# Swapping side chains in an antibody against a DUF493 protein

Our target is a DUF493 domain-containing protein from Cytophagales: MKEKFNEAAFKERLEAQTSFPTLYPFKFIVPKKSLAELKALFPNRQLVFKDSSKGNYTSVSFQLMVPNSERILEVYRKAATVEGLIAL

Our starting antibody Fv, numbered sequentially along each chain: VH: EVQLQQSGPGLVKPSQTLSLTCAISGDSVSSDTSIWNWIRQSPSRGLEWLGRTRVGPFIRNDYAVSVKSRITINPDTSKNQFSLQLNSVTPEDTAVYYCARQLIELDEDGFFFILDVWGQGTMVTVSS VL: QAVVTQPASVSGSPGQSITISCTGTSSDEDISDDISWYQQHPGKAPKLIIYEVSNRPSGISYRFSGSKSGNTASLTISGLQAEDEANYYCSSNAYPISFGGGTKVTVL

The two are predicted to dock like this:
Amino acid sequence: MKEKFNEAAFKERLEAQTSFPTLYPFKFIVPKKSLAELKALFPNRQLVFKDSSKGNYTSVSFQLMVPNSERILEVYRKAATVEGLIAL
Amino acid sequence: EVQLQQSGPGLVKPSQTLSLTCAISGDSVSSDTSIWNWIRQSPSRGLEWLGRTRVGPFIRNDYAVSVKSRITINPDTSKNQFSLQLNSVTPEDTAVYYCARQLIELDEDGFFFILDVWGQGTMVTVSS
Amino acid sequence: QAVVTQPASVSGSPGQSITISCTGTSSDEDISDDISWYQQHPGKAPKLIIYEVSNRPSGISYRFSGSKSGNTASLTISGLQAEDEANYYCSSNAYPISFGGGTKVTVL
Repeated sequence: MKEKFNEAAFKERLEAQTSFPTLYPFKFIVPKKSLAELKALFPNRQLVFKDSSKGNYTSVSFQLMVPNSERILEVYRKAATVEGLIAL
Repeated sequence: EVQLQQSGPGLVKPSQTLSLTCAISGDSVSSDTSIWNWIRQSPSRGLEWLGRTRVGPFIRNDYAVSVKSRITINPDTSKNQFSLQLNSVTPEDTAVYYCARQLIELDEDGFFFILDVWGQGTMVTVSS
Repeated sequence: QAVVTQPASVSGSPGQSITISCTGTSSDEDISDDISWYQQHPGKAPKLIIYEVSNRPSGISYRFSGSKSGNTASLTISGLQAEDEANYYCSSNAYPISFGGGTKVTVL
């Protein structure tokens, strides 16, 4: 049985590469129709938006001071629920 | 130079699973700027996007509504390839199947997507 | 239901210019600039010839040009040659990707 990438593998790589606490940069690309959904997940963040060159997509960025890798995983789990989202 | 090489059987019986593989050379299935797609083509429906996979912080898959209940796309980083499985096929699934790379291009003015490299195609006939 | 429509066929004589249209089907909004064009010869995979309305990938002849006005994108083939006889597809959106029905170009 082939196992897909999972949170444990990502967490292991993250902890190998990162000293905590750290200021972690999040960047997502979403279809404009999904932007409201993404905003609703992070209502108290200073989100930075940049539209695609010609209009149907928006990149959304913010930084978060995180105490450990689990906090990063929580953000990615929330973001993964958004239709059409690409995590960078 | 990026190339996509497809493999898999060309004849599948109704109710069985269609399985295809797309091998990648010149790029990595886990590239930060690449999204890997399956698209099929039939006389009755023309070109039809089926779904995509991306290996980012985690694997994300997105599927067309028309096949969402039957489709699975899996990347394989060890073999540098990605696969398509379509369950419970009927003759309506008869088509030429293509894999294709969608590149995310980032520049100073923004970003955009380019569906720039296609596999050679695999004719799949669903028949008893 | 198609997001964009194309004419079924377009023809021209060698040396002439032809134009293929790709028109949005929504009455509420125009198509975006996520427009690409593909050339497909019989038995071959589609080949990208134009992306983002008007950009040519490396290796694509300058005879191919793209434009967009309002709800219609256009592919123009100038200096028509026998090898240009093929099917041409437009696509819209990066997700989900939507293809037009295709246009058969005949060189007379």

Every structure and outcome here is computed rather than measured, and real binding may differ.

## VH I35S, F111Y and F113R

Against the target, VH I35S, F111Y and F113R make for a far worse predicted binder than our reference, the starting design. VH Ile35 and Phe113 originally cover target Ile86, while VH Phe111 lies against target Ile29, Tyr57 and neighbouring strand residues. The mutant cannot be placed reliably. Lost hydrophobic packing is plausible, but we cannot single out one swap.

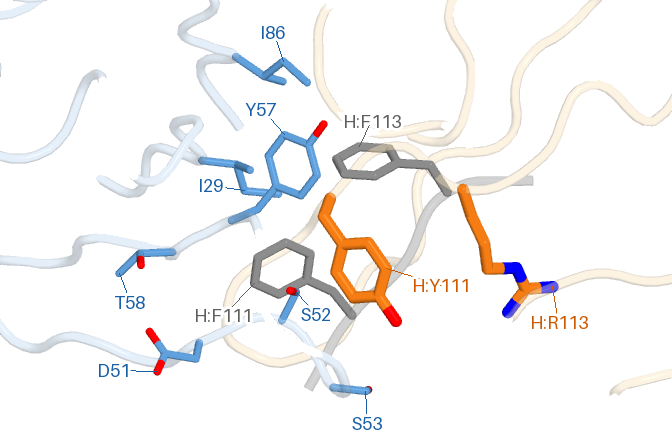
VH F111Y and F113R overlaid on the reference pose, with old side chains gray, new ones orange, and target residues including Ile29, Tyr57 and Ile86 blue. These views use one predicted model apiece and draw its polar contacts as dashes; the text follows the consensus of the predictions, so the two can differ.

## VH R52P

Introduce VH R52P and what you get is a steep decline in predicted binding. The arginine hydrogen-bonds to the backbone of target Gly84; with proline, no dependable pose emerges. Proline cannot donate that bond, and it may also distort CDR-H2.

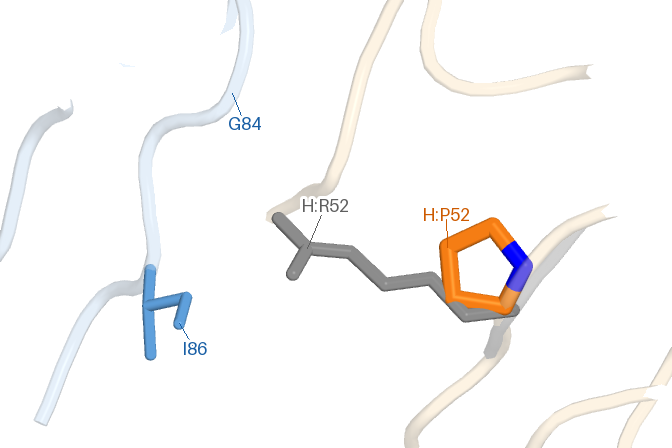
VH R52P overlaid on the reference pose, beside target Gly84 and Ile86.

## VH I59Y

Carrying VH I59Y, the modelled complex appears less stable than the reference. This CDR-H2 isoleucine only grazes target Lys4, whereas tyrosine rests against target Phe5. That looks like a gain, so the contacts don't explain the result.

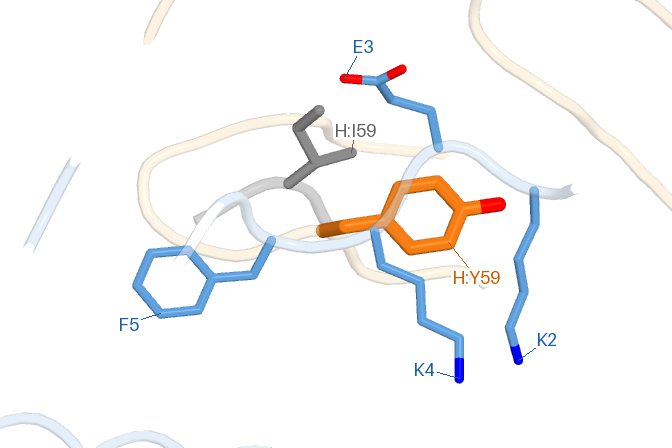
VH I59Y near target Lys4 and Phe5.

## VH P57R

The VH P57R mutant loses predicted affinity. In CDR-H2, proline nestles against target Phe10, Tyr76 and Ala87. Arginine keeps the aromatic partners and hydrogen-bonds to target Arg13, Tyr24 and Leu88, but VH Phe58 leaves target Ala80. Perhaps the new bonds cannot repay the loss of a compact, rigid ring.

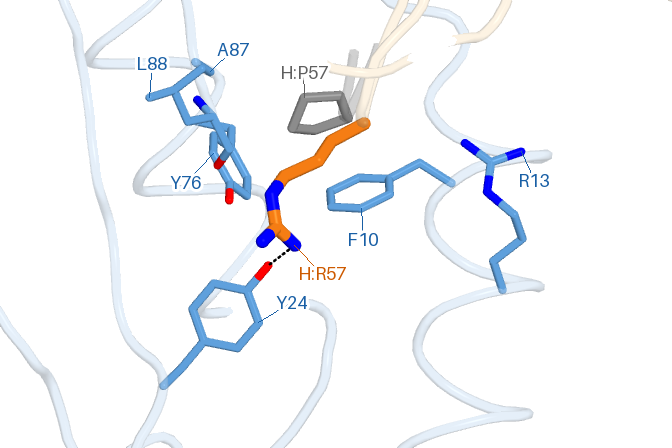
VH P57R among target Phe10, Arg13, Tyr24, Tyr76 and Leu88.

## VH P57I and VL D33N

Now, when it comes to VH P57I with VL D33N, computed binding gets worse. Isoleucine keeps target Phe10 and Tyr76 but gives up Ala87. In CDR-L1, asparagine only brushes target Lys54, where aspartate sits snugly. VH Asp62 also comes near target Glu83, so charge repulsion may add to looser packing.

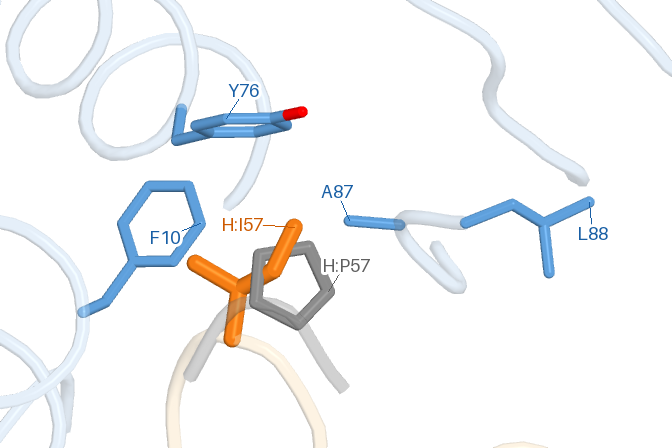
VH P57I beside target Phe10, Tyr76 and Ala87.

## VH F58H and VL N93Y

The mutant with VH F58H and VL N93Y will, by prediction, lose much of its affinity. VH Phe58 leans on the target helix at Tyr76 and Ala80; histidine keeps Tyr76 but trades Ala80 for Glu7. A more polar ring may suit this patch poorly, though VL position 93, in only faint contact before and after, could also matter.

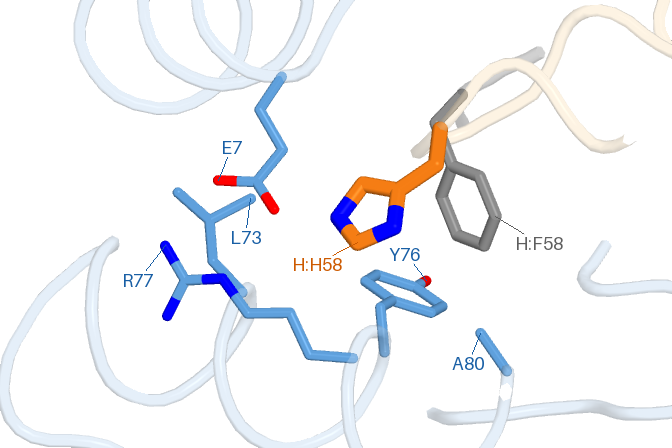
VH F58H near target Glu7, Tyr76 and Ala80.

## VH F58M, R60L and N61W

Against the target, VH F58M, R60L and N61W make for a weaker predicted binder. VH Arg60's hydrogen bonds to the target backbone at Ala80, Val82 and Leu85 disappear. Methionine still reaches target Tyr76, but all the new side chains now touch the target's N-terminal stretch, Glu3 to Phe5. That may be a poorer resting place for CDR-H2.

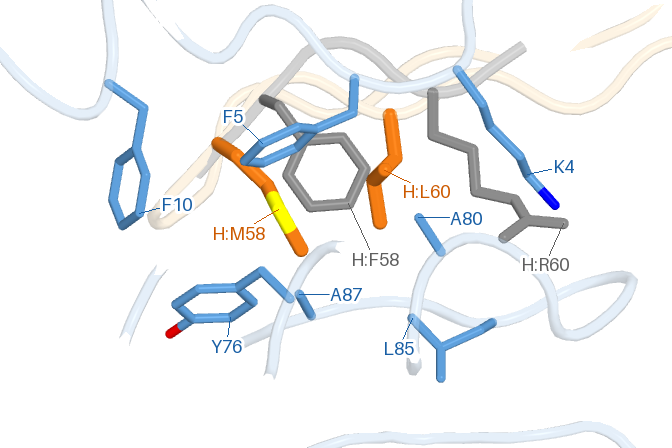
VH R60L and F58M with target Lys4, Phe5, Tyr76 and Leu85.

## VH F111D and F113I

Introduce VH F111D and F113I and you get essentially no shift in predicted binding, so we keep our reference. In CDR-H3, aspartate replaces VH Phe111's broad packing with salt bridges to target Lys27 and Lys50 and a hydrogen bond to Ser59. Isoleucine holds target Tyr57 but loses Ile86. Polar contacts seem to compensate for the missing rings.

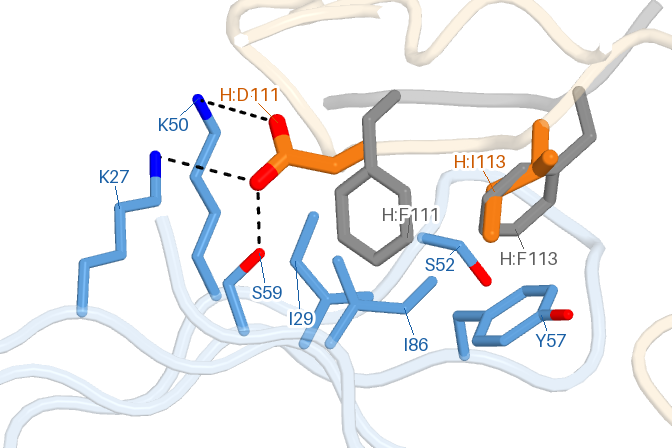
VH F111D and F113I with target Lys27, Lys50, Tyr57 and Ser59.

## VH V55Y and VL D34L

Carrying VH V55Y and VL D34L, the modelled complex appears much less stable. Neither residue at VH position 55 makes lasting contact. VL Leu34 presses against target Lys54, Asn56 and Tyr57, a surface the aspartate hardly reaches. The contacts leave this loss unexplained.

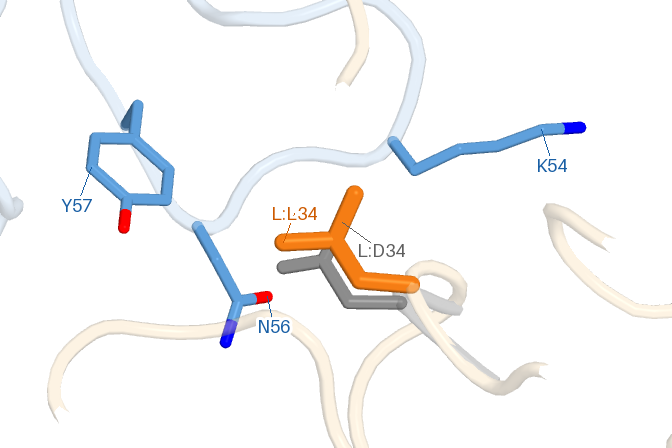
VL D34L beside target Lys54, Asn56 and Tyr57.

## VH G56A and R60L

The mutant with VH G56A and R60L gains predicted affinity and becomes our reference. Leucine gives up arginine's bonds to the target backbone, keeps target Leu85 and adds Met1. Alanine, like glycine, scarcely meets the target, though it may stiffen the loop. Nearby, VH Pro57's backbone bonds to target Arg13, and VH Phe58 trades target Ala80 for Phe10. We have seen R60L in a losing combination, so its company seems to matter.

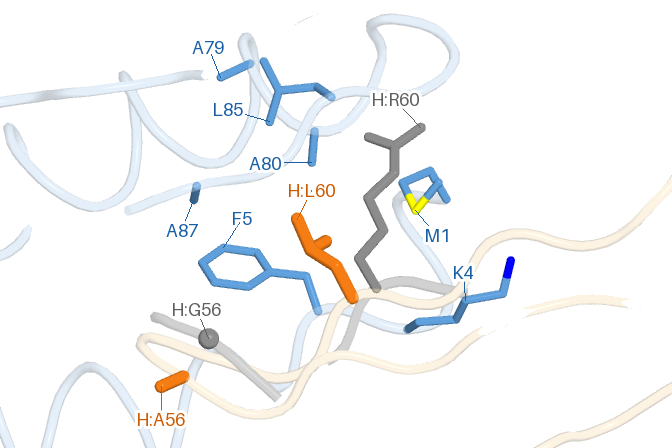
VH R60L and G56A with target Met1, Ala80, Leu85 and Ala87.

## VH P57D and VL D34H

When it comes to VH P57D with VL D34H, predicted binding gets much worse. Aspartate keeps the backbone bond to target Arg13 but leaves Ala87 and Leu88 for Phe10. A charge beside that ring could be costly. VL His34 meanwhile settles against target Gly55 and Tyr57, and we cannot separate the effects.

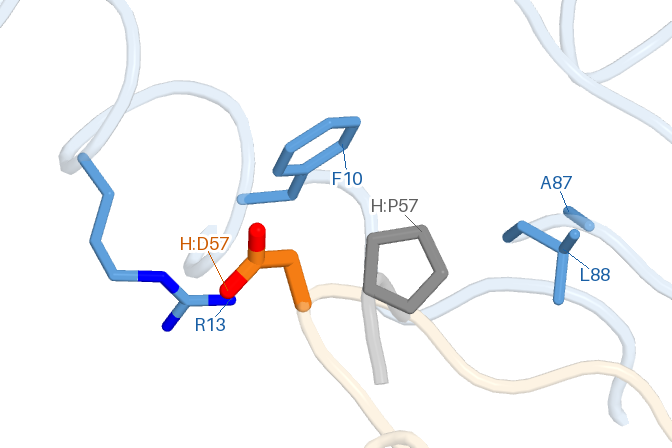
VH P57D among target Phe10, Arg13, Ala87 and Leu88.

## VH P57I, VH D107Y and VL A94L

The mutant with VH P57I, VH D107Y and VL A94L is expected to lose affinity heavily. Isoleucine exchanges proline's contacts for target Phe10 and Tyr76, VH position 107 stays peripheral, and VL Leu94 meets target Asn56. The cost may lie with their neighbours: VH Phe58 loses target Phe10, and VL Tyr95 loses its backbone bond to target Tyr57.

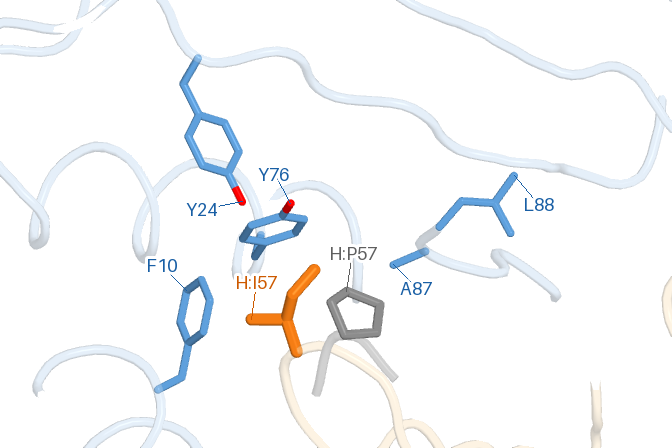
VH P57I with target Phe10, Tyr76, Ala87 and Leu88.

## VH P57M and I59Y

Against the target, VH P57M and I59Y make for a far poorer predicted binder. Methionine reaches target Phe10, Tyr76 and Leu88 but lacks proline's backbone bond to Arg13, while VH position 59 remains marginal. VH Arg52 comes off target Ile86, and VH Phe58 off target Phe10, suggesting a wider disturbance of CDR-H2.

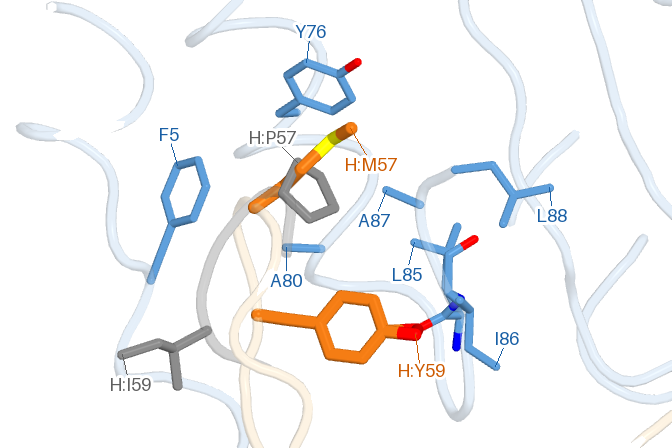
VH P57M and I59Y near target Phe5, Tyr76 and Leu88, with the reference overlaid on the mutant's pose.

## VH F113Y and VL S32F

Introduce VH F113Y with VL S32F and you get a decline in computed binding. Tyrosine keeps target Tyr57 and Ile86 but loses Ile29. VL Phe32 cannot make serine's hydrogen bond to target Asn56 and finds no steady partner. Either loss might outweigh a new salt bridge between VL Asp30 and target Lys32.

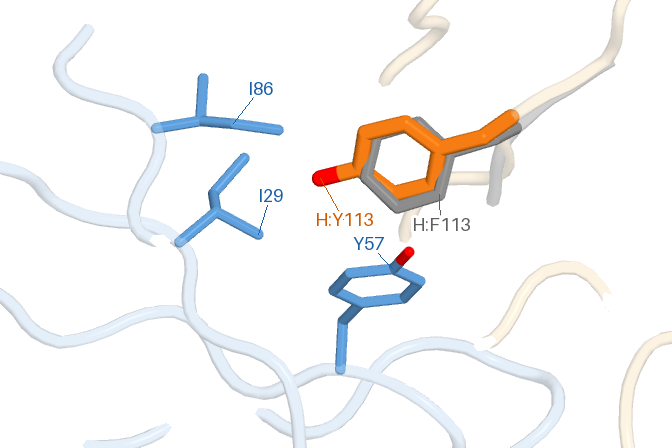
VH F113Y beside target Ile29, Tyr57 and Ile86.

## VH F112T, VL S32G and VL P96I

Carrying VH F112T, VL S32G and VL P96I, the modelled complex appears far less stable. Glycine drops the bond to target Asn56, and the other swapped positions only skim the target either way. Elsewhere, VH Arg52 releases target Gly84 and Ile86, and VL Tyr95 loses its bond to target Glu83, so much of the damage may be indirect.

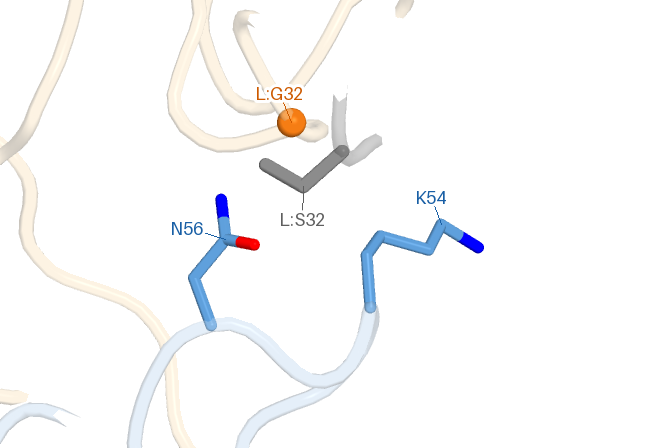
VL S32G near target Lys54 and Asn56.

## VL D33Y

The VL D33Y mutant gains predicted affinity, and we carry it forward as the reference. Aspartate lies against target Lys54, bonded backbone to backbone, whereas tyrosine merely brushes it. VL Ser32 also loses its bond to target Asn56, but VL Asp34 takes up both Lys54 and Asn56. The benefit may come from CDR-L1 resettling.

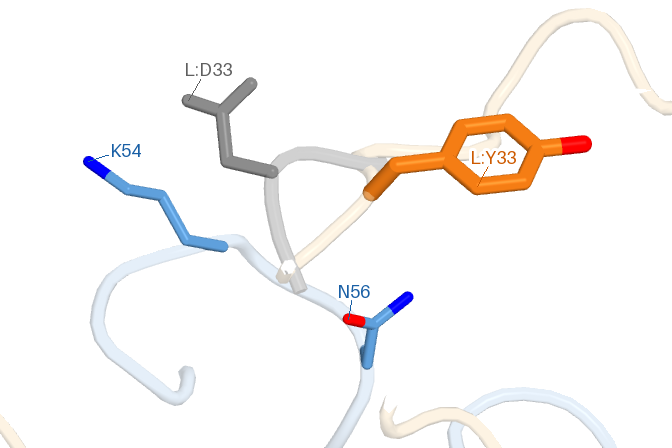
VL D33Y beside target Lys54 and Asn56.

## VH R54K, VH I59Q and VL A94R

Now, with VH R54K, VH I59Q and VL A94R, predicted binding gets better, and we keep all three. Lysine preserves arginine's packing against target Ile86 and its bond to the Ala87 backbone. Glutamine sits more firmly than isoleucine on target Phe5, while VL position 94 stays at the fringe. VH Phe58 shifts from target Phe5 and Ala87 to Glu7 and Leu73. No single swap can claim the gain.

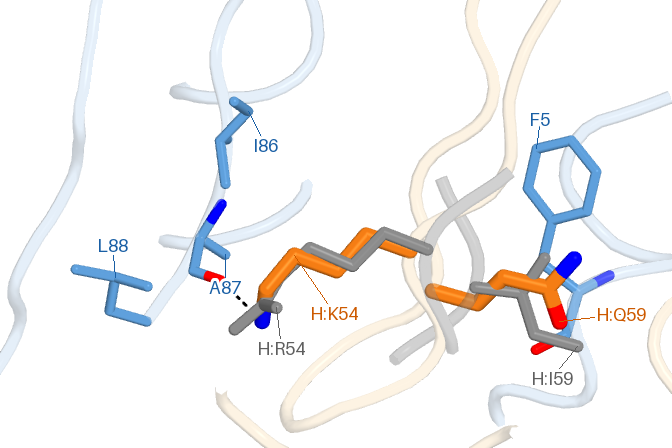
VH R54K and I59Q with target Phe5, Ile86 and Ala87.

## VH R54K, G56A, I59Q and R60L with VL D33Y and A94R

Together these swaps give our best design, predicted to bind far better than the start: VH: EVQLQQSGPGLVKPSQTLSLTCAISGDSVSSDTSIWNWIRQSPSRGLEWLGRTKVAPFQLNDYAVSVKSRITINPDTSKNQFSLQLNSVTPEDTAVYYCARQLIELDEDGFFFILDVWGQGTMVTVSS VL: QAVVTQPASVSGSPGQSITISCTGTSSDEDISYDISWYQQHPGKAPKLIIYEVSNRPSGISYRFSGSKSGNTASLTISGLQAEDEANYYCSSNRYPISFGGGTKVTVL

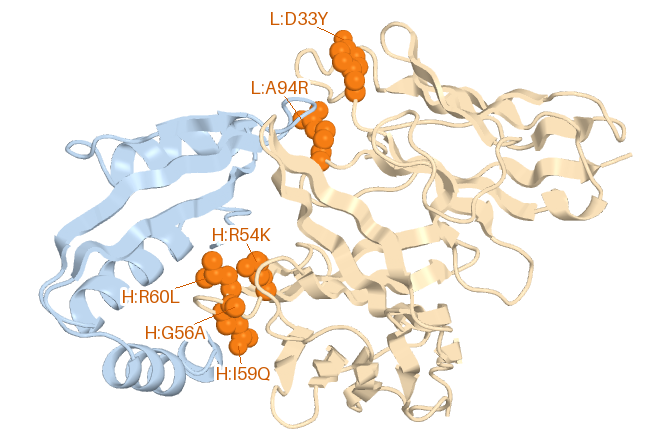
The whole final complex, with the target pale blue, the binder pale orange and changed side chains as orange spheres.

So what does this target want? The predictions favor hydrophobic packing edged with hydrogen bonds to its backbone. VH Ile35 covers target Ile86, while the long donors VH Arg52 and Lys54 reach target Gly84 and Ala87. Around target Phe10, Tyr76 and Leu85, they favor compact VH Pro57, aromatic Phe58, and Leu60 paired with Ala56.

Around target Tyr57, they favor the rings of VH Phe111, VH Phe113 and VL Tyr95, although VH Asp111 with Ile113 fares about equally. At target Lys54, they favor contact through VL Asp34, with tyrosine beside it at VL position 33.

They argue against proline at VH position 52, tyrosine at VH position 59, and replacing VH Pro57, though only arginine is tested alone there. And they warn against chasing extra contacts at one position while its neighbours lose theirs.